Designing a minibinder for a T9SS type A sorting domain-containing protein

The target is a T9SS type A sorting domain-containing protein from Bacteroidales.

Target sequence: MENQTTTSCFSVFPNPATNNIRIASPVRISKAHIVNTEGQIVKTMIVNDYNLEMNAKNLISGLYILQIYVSSELFIQRIIILN

Starting binder: SFRRNLEIARELVRKIIENNAPEEVIEMAIESIRSEVRIIRLFMKIHGPSEENERIIRELERLVEILERLLEEKRKQQ

Modelled complex:
Amino acid sequence: MENQTTTSCFSVFPNPATNNIRIASPVRISKAHIVNTEGQIVKTMIVNDYNLEMNAKNLISGLYILQIYVSSELFIQRIIILN
Amino acid sequence: SFRRNLEIARELVRKIIENNAPEEVIEMAIESIRSEVRIIRLFMKIHGPSEENERIIRELERLVEILERLLEEKRKQQ
């Protein structure tokens, strides 16, 4: 786990998050979603980059799922938003 | 840049204080900020030292100290 900035793992900062969520990836990200506990997509960003920042300012405090798309693969991460 | 992450961490600490966040949220925030410090240190090991990044690390560590005090205070009230 240590010294792992070059791994295939995604870096999501911070968690808990407030207004902004920064995502760093070892592979190019094509799209990211924030999904609420009811399965609804509440935020979408289409990108082509190793790093992205999503605005979560208007999201109600609670548990969300961050969906990160790279090529045809989907990775998920639980995130708590504190607003 | 890591300066943006410092700004984001400061906002997180402010929101934790303002919302009187529970212990679990404070603990998550501490780990999140400590993980960021480790990432910055690794970045400097690979790409060379930076006075700006060393200063950012010190600021992030100060935020952890604030959160650790808040966590200790909440535990005493339990």
């Amino acid at each position: 786990m240590e010294n792992q900035t070059t791994t295939s793992c995604f870096s999501v900062f911070p968690n808990p998050a407030t207004n902004n969520i920064r995502i760093a990836s070892p592979v190019r990200i094509s799209k990211a979603h924030i999904v609420n506990t009811e399965g609804q997509i509440v935020k979408t960003m289409i990108v082509n980059d190793y790093n992205l920042e999503m605005n979560a300012k208007n999201l109600i405090s609670g548990l969300y799922i961050l969906q990160i798309y790279v090529s045809s693969e989907l990775f998920i991460q639980r995130i708590i938003i504190l607003n | 840049s890591f300066r943006r992450n410092l700004e984001i961490a400061r906002e997180l600490v402010r929101k934790i204080i303002e919302n009187n966040a529970p212990e679990e949220v404070i603990e998550m925030a501490i780990e999140s900020i400590r993980s960021e410090v480790r990432i910055i240190r690794l970045f400097m090991k690979i790409h060379g030292p930076s006075e700006e990044n060393e200063r950012i690390i010190r600021e992030l560590e100060r935020l952890v100290e604030i959160l650790e005090r808040l966590l200790e205070e909440k535990r005493k009230q339990q």

Every structure and binding effect described here comes from a prediction model, not from a laboratory experiment.

Design 1. We take the starting binder as the reference and make the edits Ser1Ala, Leu12Tyr and Ile16Thr. Ser1 makes a backbone hydrogen bond to target Arg22, Leu12 rests against target Pro14, Pro16 and Thr18, and Ile16 grazes target Leu82. The combination comes out behind in the prediction. The binder moves, with Tyr12 keeping Pro14 and hydrogen-bonding to the backbone of target Asn15. Its N-terminal end reaches target Asn51, while its Lys15 leaves Thr18 and Leu82. The ring may force this rearrangement, but we cannot assign the loss to one edit.

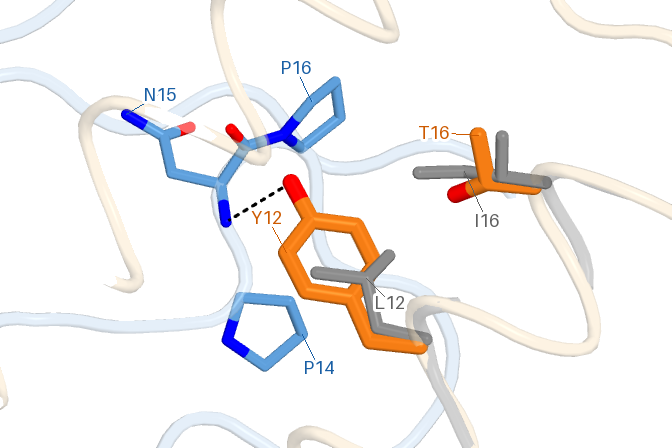
Leu12Tyr and Ile16Thr with target Pro14, Asn15 and Pro16, the old binder overlaid on the new pose; old side chains are gray, new ones orange and target residues blue. The close-ups each come from a single predicted structure, whose polar contacts are dashed; the discussion ignores those that don't recur across predictions.

Design 2. Ser32Ala removes a hydroxyl in the binder's second helix that hydrogen-bonds to the backbone of target Asn15. This edit is predicted to destabilize the complex. Alanine only brushes target Phe13 and Asn15, and binder Lys15 loses target Leu82. The hydroxyl probably helps fix the helix against the target loop.

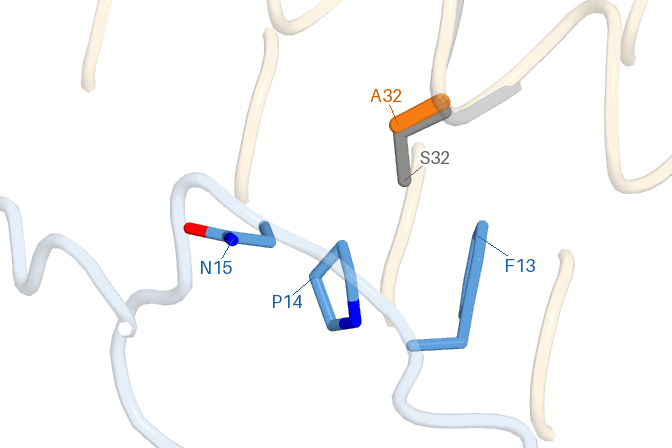
Ser32Ala with target Phe13, Pro14 and Asn15.

Design 3. Glu36Asp shortens a binder side chain that lies against target Phe13. In the prediction, it falls behind the reference. The model cannot place this binder reliably, so we have no new contacts to read. Since the charge is unchanged, glutamate's reach or its greater helix propensity may be what matters.

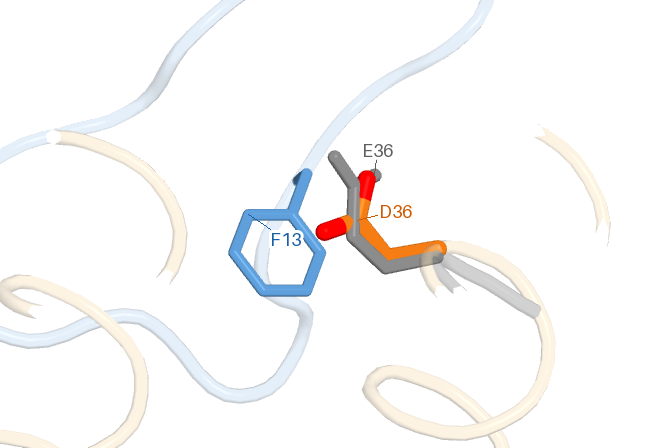
Glu36Asp with target Phe13, the variant overlaid on the earlier design's pose.

Design 4. With Leu12His, a polar ring replaces the binder leucine that covers target Pro14, Pro16 and Thr18. The prediction puts it about level with the reference, which we keep. Histidine holds only Pro14, and the binder moves much as in design 1. Its Phe2 and Asn5 reach target Asn51, perhaps making up for what its Lys15 loses at target Thr18 and Leu82.

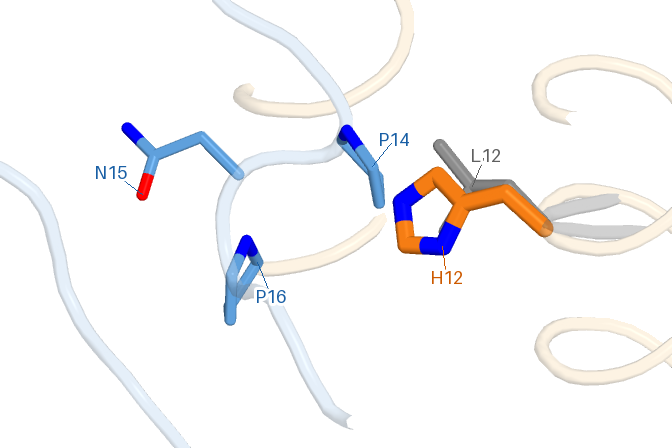
Leu12His with target Pro14, Asn15 and Pro16, the old binder overlaid on the new pose.

Design 5. Glu36Ala trims the binder's contact with target Phe13 down to a methyl group. The edit is predicted to destabilize the complex, and no dependable binding arrangement emerges. Alanine suits helices, so helix propensity alone cannot explain both substitutions here. What alanine and aspartate share is shortness, which suggests that this position must reach the ring.

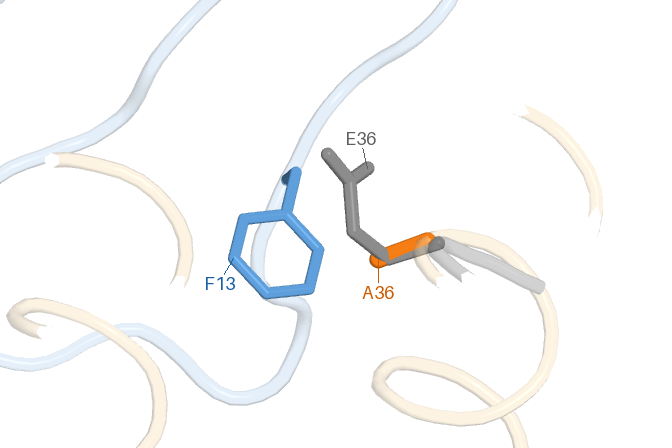
Glu36Ala with target Phe13, the variant overlaid on the earlier design's pose.

Design 6. Leu12Trp puts the largest side chain where the binder's leucine meets target Pro14, Pro16 and Thr18. Predicted stability is essentially unchanged, and the reference stays. Tryptophan lies against target Phe13 and Pro14, and the binder resettles, reaching target Asn51 and hydrogen-bonding through Glu36 to target Ser11. Binder Ile8 and Lys15 give up contacts in exchange. Rings at position 12 seem to be accommodated by moving the binder, with no net gain.

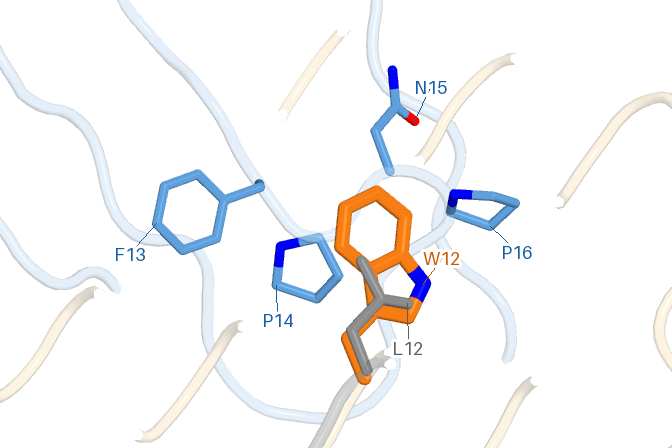
Leu12Trp with target Phe13, Pro14, Asn15 and Pro16, the old binder overlaid on the new pose.

Design 7. Here we combine Ser1Asp, Glu11Lys and Leu12Val. In the reference, Ser1 makes its backbone bond to target Arg22, Glu11 touches and hydrogen-bonds to target Asn19, and Leu12 covers the target's proline loop. This design comes out behind in the prediction, and its position on the target is uncertain. Lysine may break the Asn19 bond, or valine may be too short for the loop, but neither edit is tested alone.

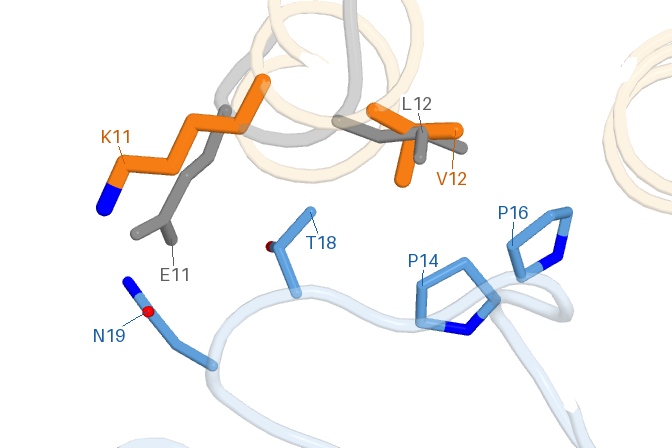
Leu12Val and Glu11Lys with target Pro14, Pro16, Thr18 and Asn19.

Design 8. Arg4Lys changes a binder residue that lies along target Arg22 and forms a salt bridge with target Glu53. The prediction places it behind the reference. Lysine keeps both interactions, although binder Ile8 loses target Asn20, so the contacts offer little explanation. Arginine's broad, flat guanidinium group may simply fit better than an amine.

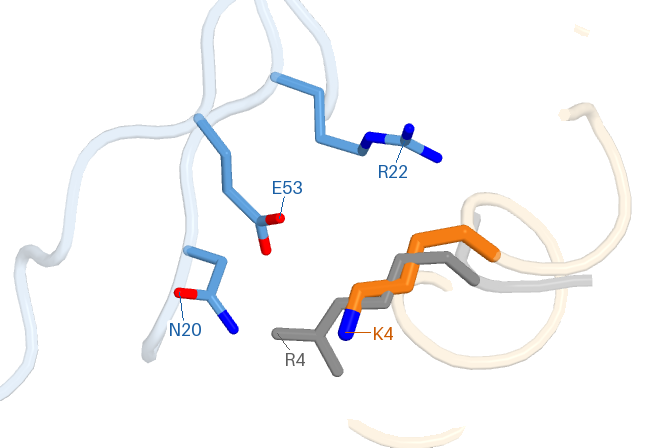
Arg4Lys with target Asn20, Arg22 and Glu53.

Design 9. Lys15Pro replaces a residue in the binder's first helix that stretches across target Thr18 and Leu82. It is predicted to destabilize the complex, and the model finds no convincing placement. Proline lacks both lysine's reach and the backbone NH that a helix needs, so it probably harms the fold as well as the contact.

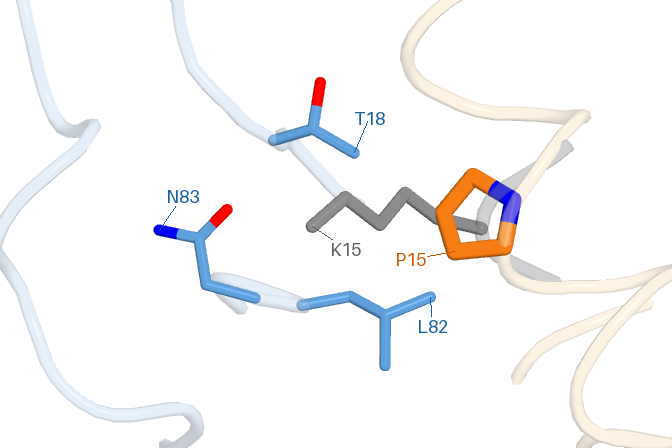
Lys15Pro with target Thr18, Leu82 and Asn83, the variant overlaid on the earlier design's pose.

Design 10. Ile8Leu moves a branch in the binder side chain that sits among target Phe13, Pro14, Asn20 and Arg22. This comes out ahead in the prediction and becomes the reference. Leucine keeps Pro14 and Arg22, and binder Ala9 now meets Phe13, although binder Leu12 loses Pro14. Branching farther from the backbone may let the helix seat better, even though the side chain itself touches less.

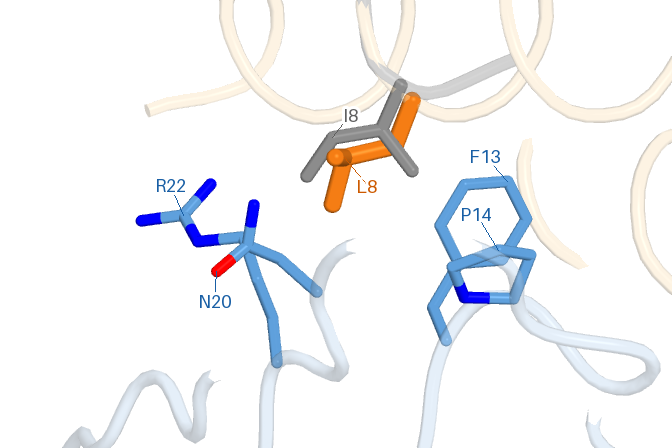
Ile8Leu with target Phe13, Pro14, Asn20 and Arg22.

Design 11. Ala29Leu enlarges a residue in the binder's second helix that just grazes target Pro16. The design lands far behind in the prediction, with no trustworthy model of the complex. There is probably little room here, and leucine may crowd either the target loop or the binder's own core.

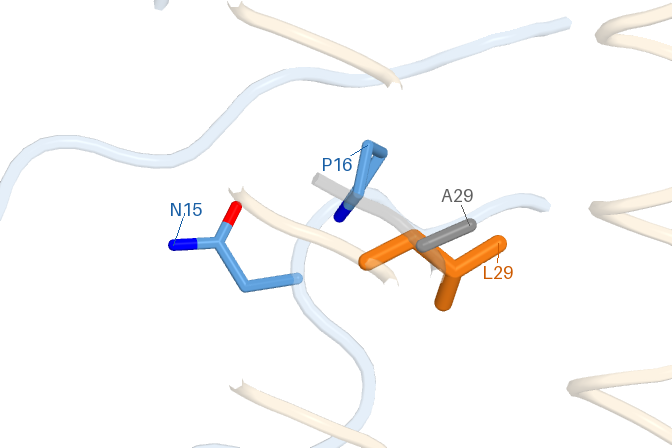
Ala29Leu with target Asn15 and Pro16.

Design 12. Val25Ile adds a carbon to a binder residue that now only skims target Pro16 and Leu82. The edit is predicted to stabilize the complex, and we carry it forward along with Leu8. Isoleucine settles against Pro16, so the extra length likely closes a small gap beside the nonpolar ring.

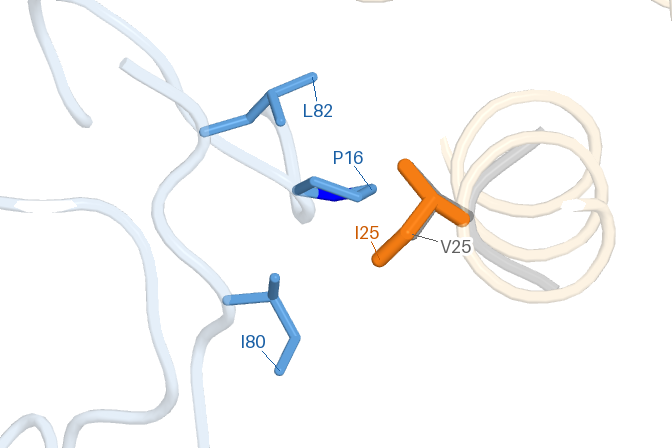
Val25Ile with target Pro16, Ile80 and Leu82.

Design 13. Next come Asn19Lys, Glu23Ile and Pro49Tyr. Binder Asn19 lightly touches target Leu82 and Asn83, while Glu23 and Pro49 have no lasting contact with the target. Together they come out ahead in the prediction, and all three join the reference. Lys19 lies along Leu82 and Asn83 and hydrogen-bonds to the Asn83 backbone, while Ile23 and Tyr49 stay off the interface. Lysine's reach is a plausible explanation, but the other edits could contribute through the binder's fold.

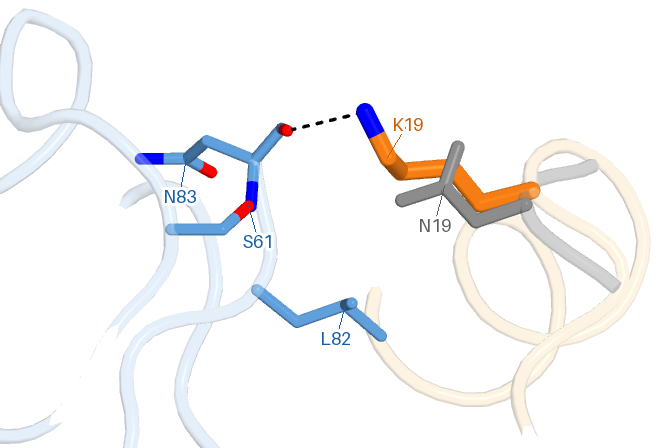
Asn19Lys with target Ser61, Leu82 and Asn83.

Design 14. Ala21Val enlarges a binder loop residue at the edge of target Leu82. The prediction shows no real difference, so we retain alanine. Valine makes fuller contact with Leu82, but binder Ile25 loses target Pro16, and the two effects may cancel.

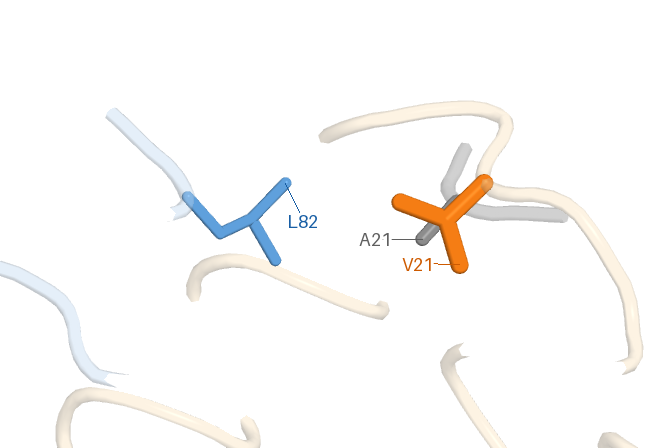
Ala21Val with target Leu82.

Design 15. We now try Asn5Arg, Ile16Leu and Ala21Met. Binder Asn5 touches target Phe13 and hydrogen-bonds to target Arg22, while Ile16 and Ala21 brush target Leu82. The set is predicted to destabilize the complex severely. Arg5 keeps Phe13 but trades the hydrogen bond for a positive charge next to Arg22, and Leu16 and Met21 still only graze Leu82. Binder Lys15, Lys19 and Ile25 also lose target Asn83, Leu82 and Pro16, respectively. Charge repulsion is a likely cause, though it is not isolated here.

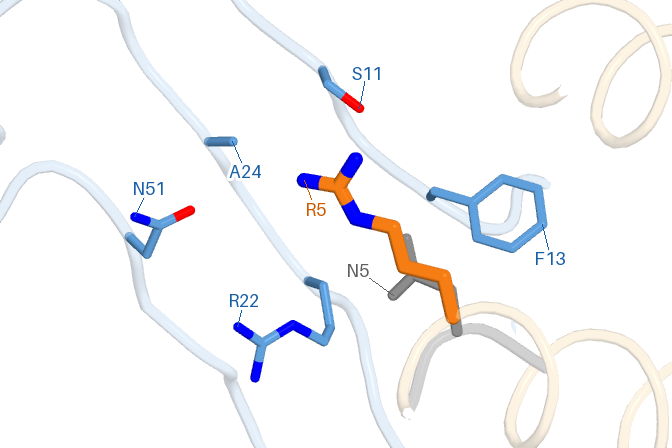
Asn5Arg with target Ser11, Phe13, Arg22, Ala24 and Asn51.

Design 16. Ile57Val removes a carbon in the binder's third helix, at a position with no regular target contact. It comes out about even in the prediction, and the reference stands. Binder Lys19 loses target Leu82, but valine remains clear of the target, which probably explains why so little changes.

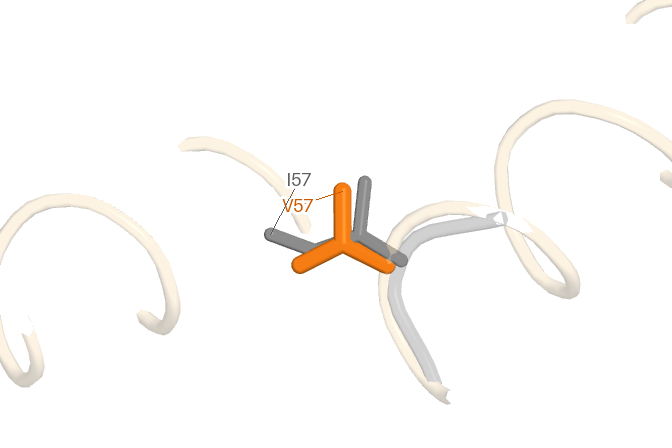
Ile57Val, with no target residue near enough to be drawn.

The best design overall is design 13, carrying Ile8Leu, Asn19Lys, Glu23Ile, Val25Ile and Pro49Tyr. It comes out far ahead of the starting binder in the prediction, and its interface is modelled with confidence.

Final binder: SFRRNLELARELVRKIIEKNAPIEIIEMAIESIRSEVRIIRLFMKIHGYSEENERIIRELERLVEILERLLEEKRKQQ

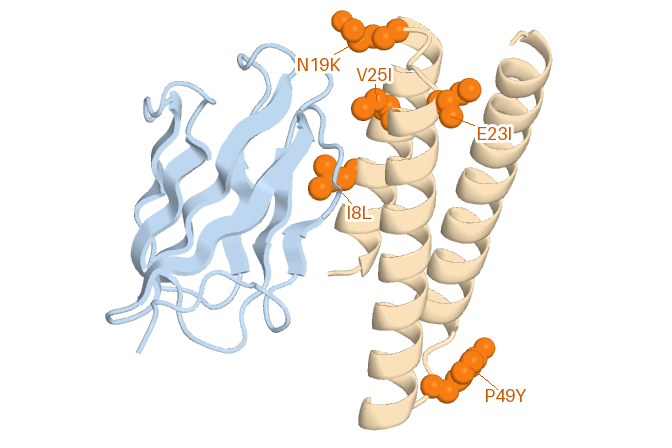
The whole final complex, with the target pale blue, the binder pale orange and the side chains that differ from the start as orange spheres.

So what does this target want? The predictions favor two helices presenting closely fitted nonpolar side chains to its Phe13, Pro14 and Pro16. On the binder, that means leucine at 8, isoleucine at 25 and a small alanine at 29, with Ala9 and Met28 completing the surface. Leucine serves at 12, where histidine and tryptophan move the binder without a predicted benefit.

Around that patch, the predictions favor a serine hydroxyl at binder position 32 for the target's Asn15 backbone, and glutamate's length at 36 for its Phe13. Binder Arg4 and Asn5 suit the target's Glu53 and Arg22. Long lysines at 15 and 19 reach the target's Leu82 and Asn83, although the evidence for Asn5 and Lys19 comes from combined edits.

The predictions argue against bulk at binder position 29, shortening 36, lysine at 4, proline within the first helix and, more tentatively, a positive charge at 5 facing the target's Arg22.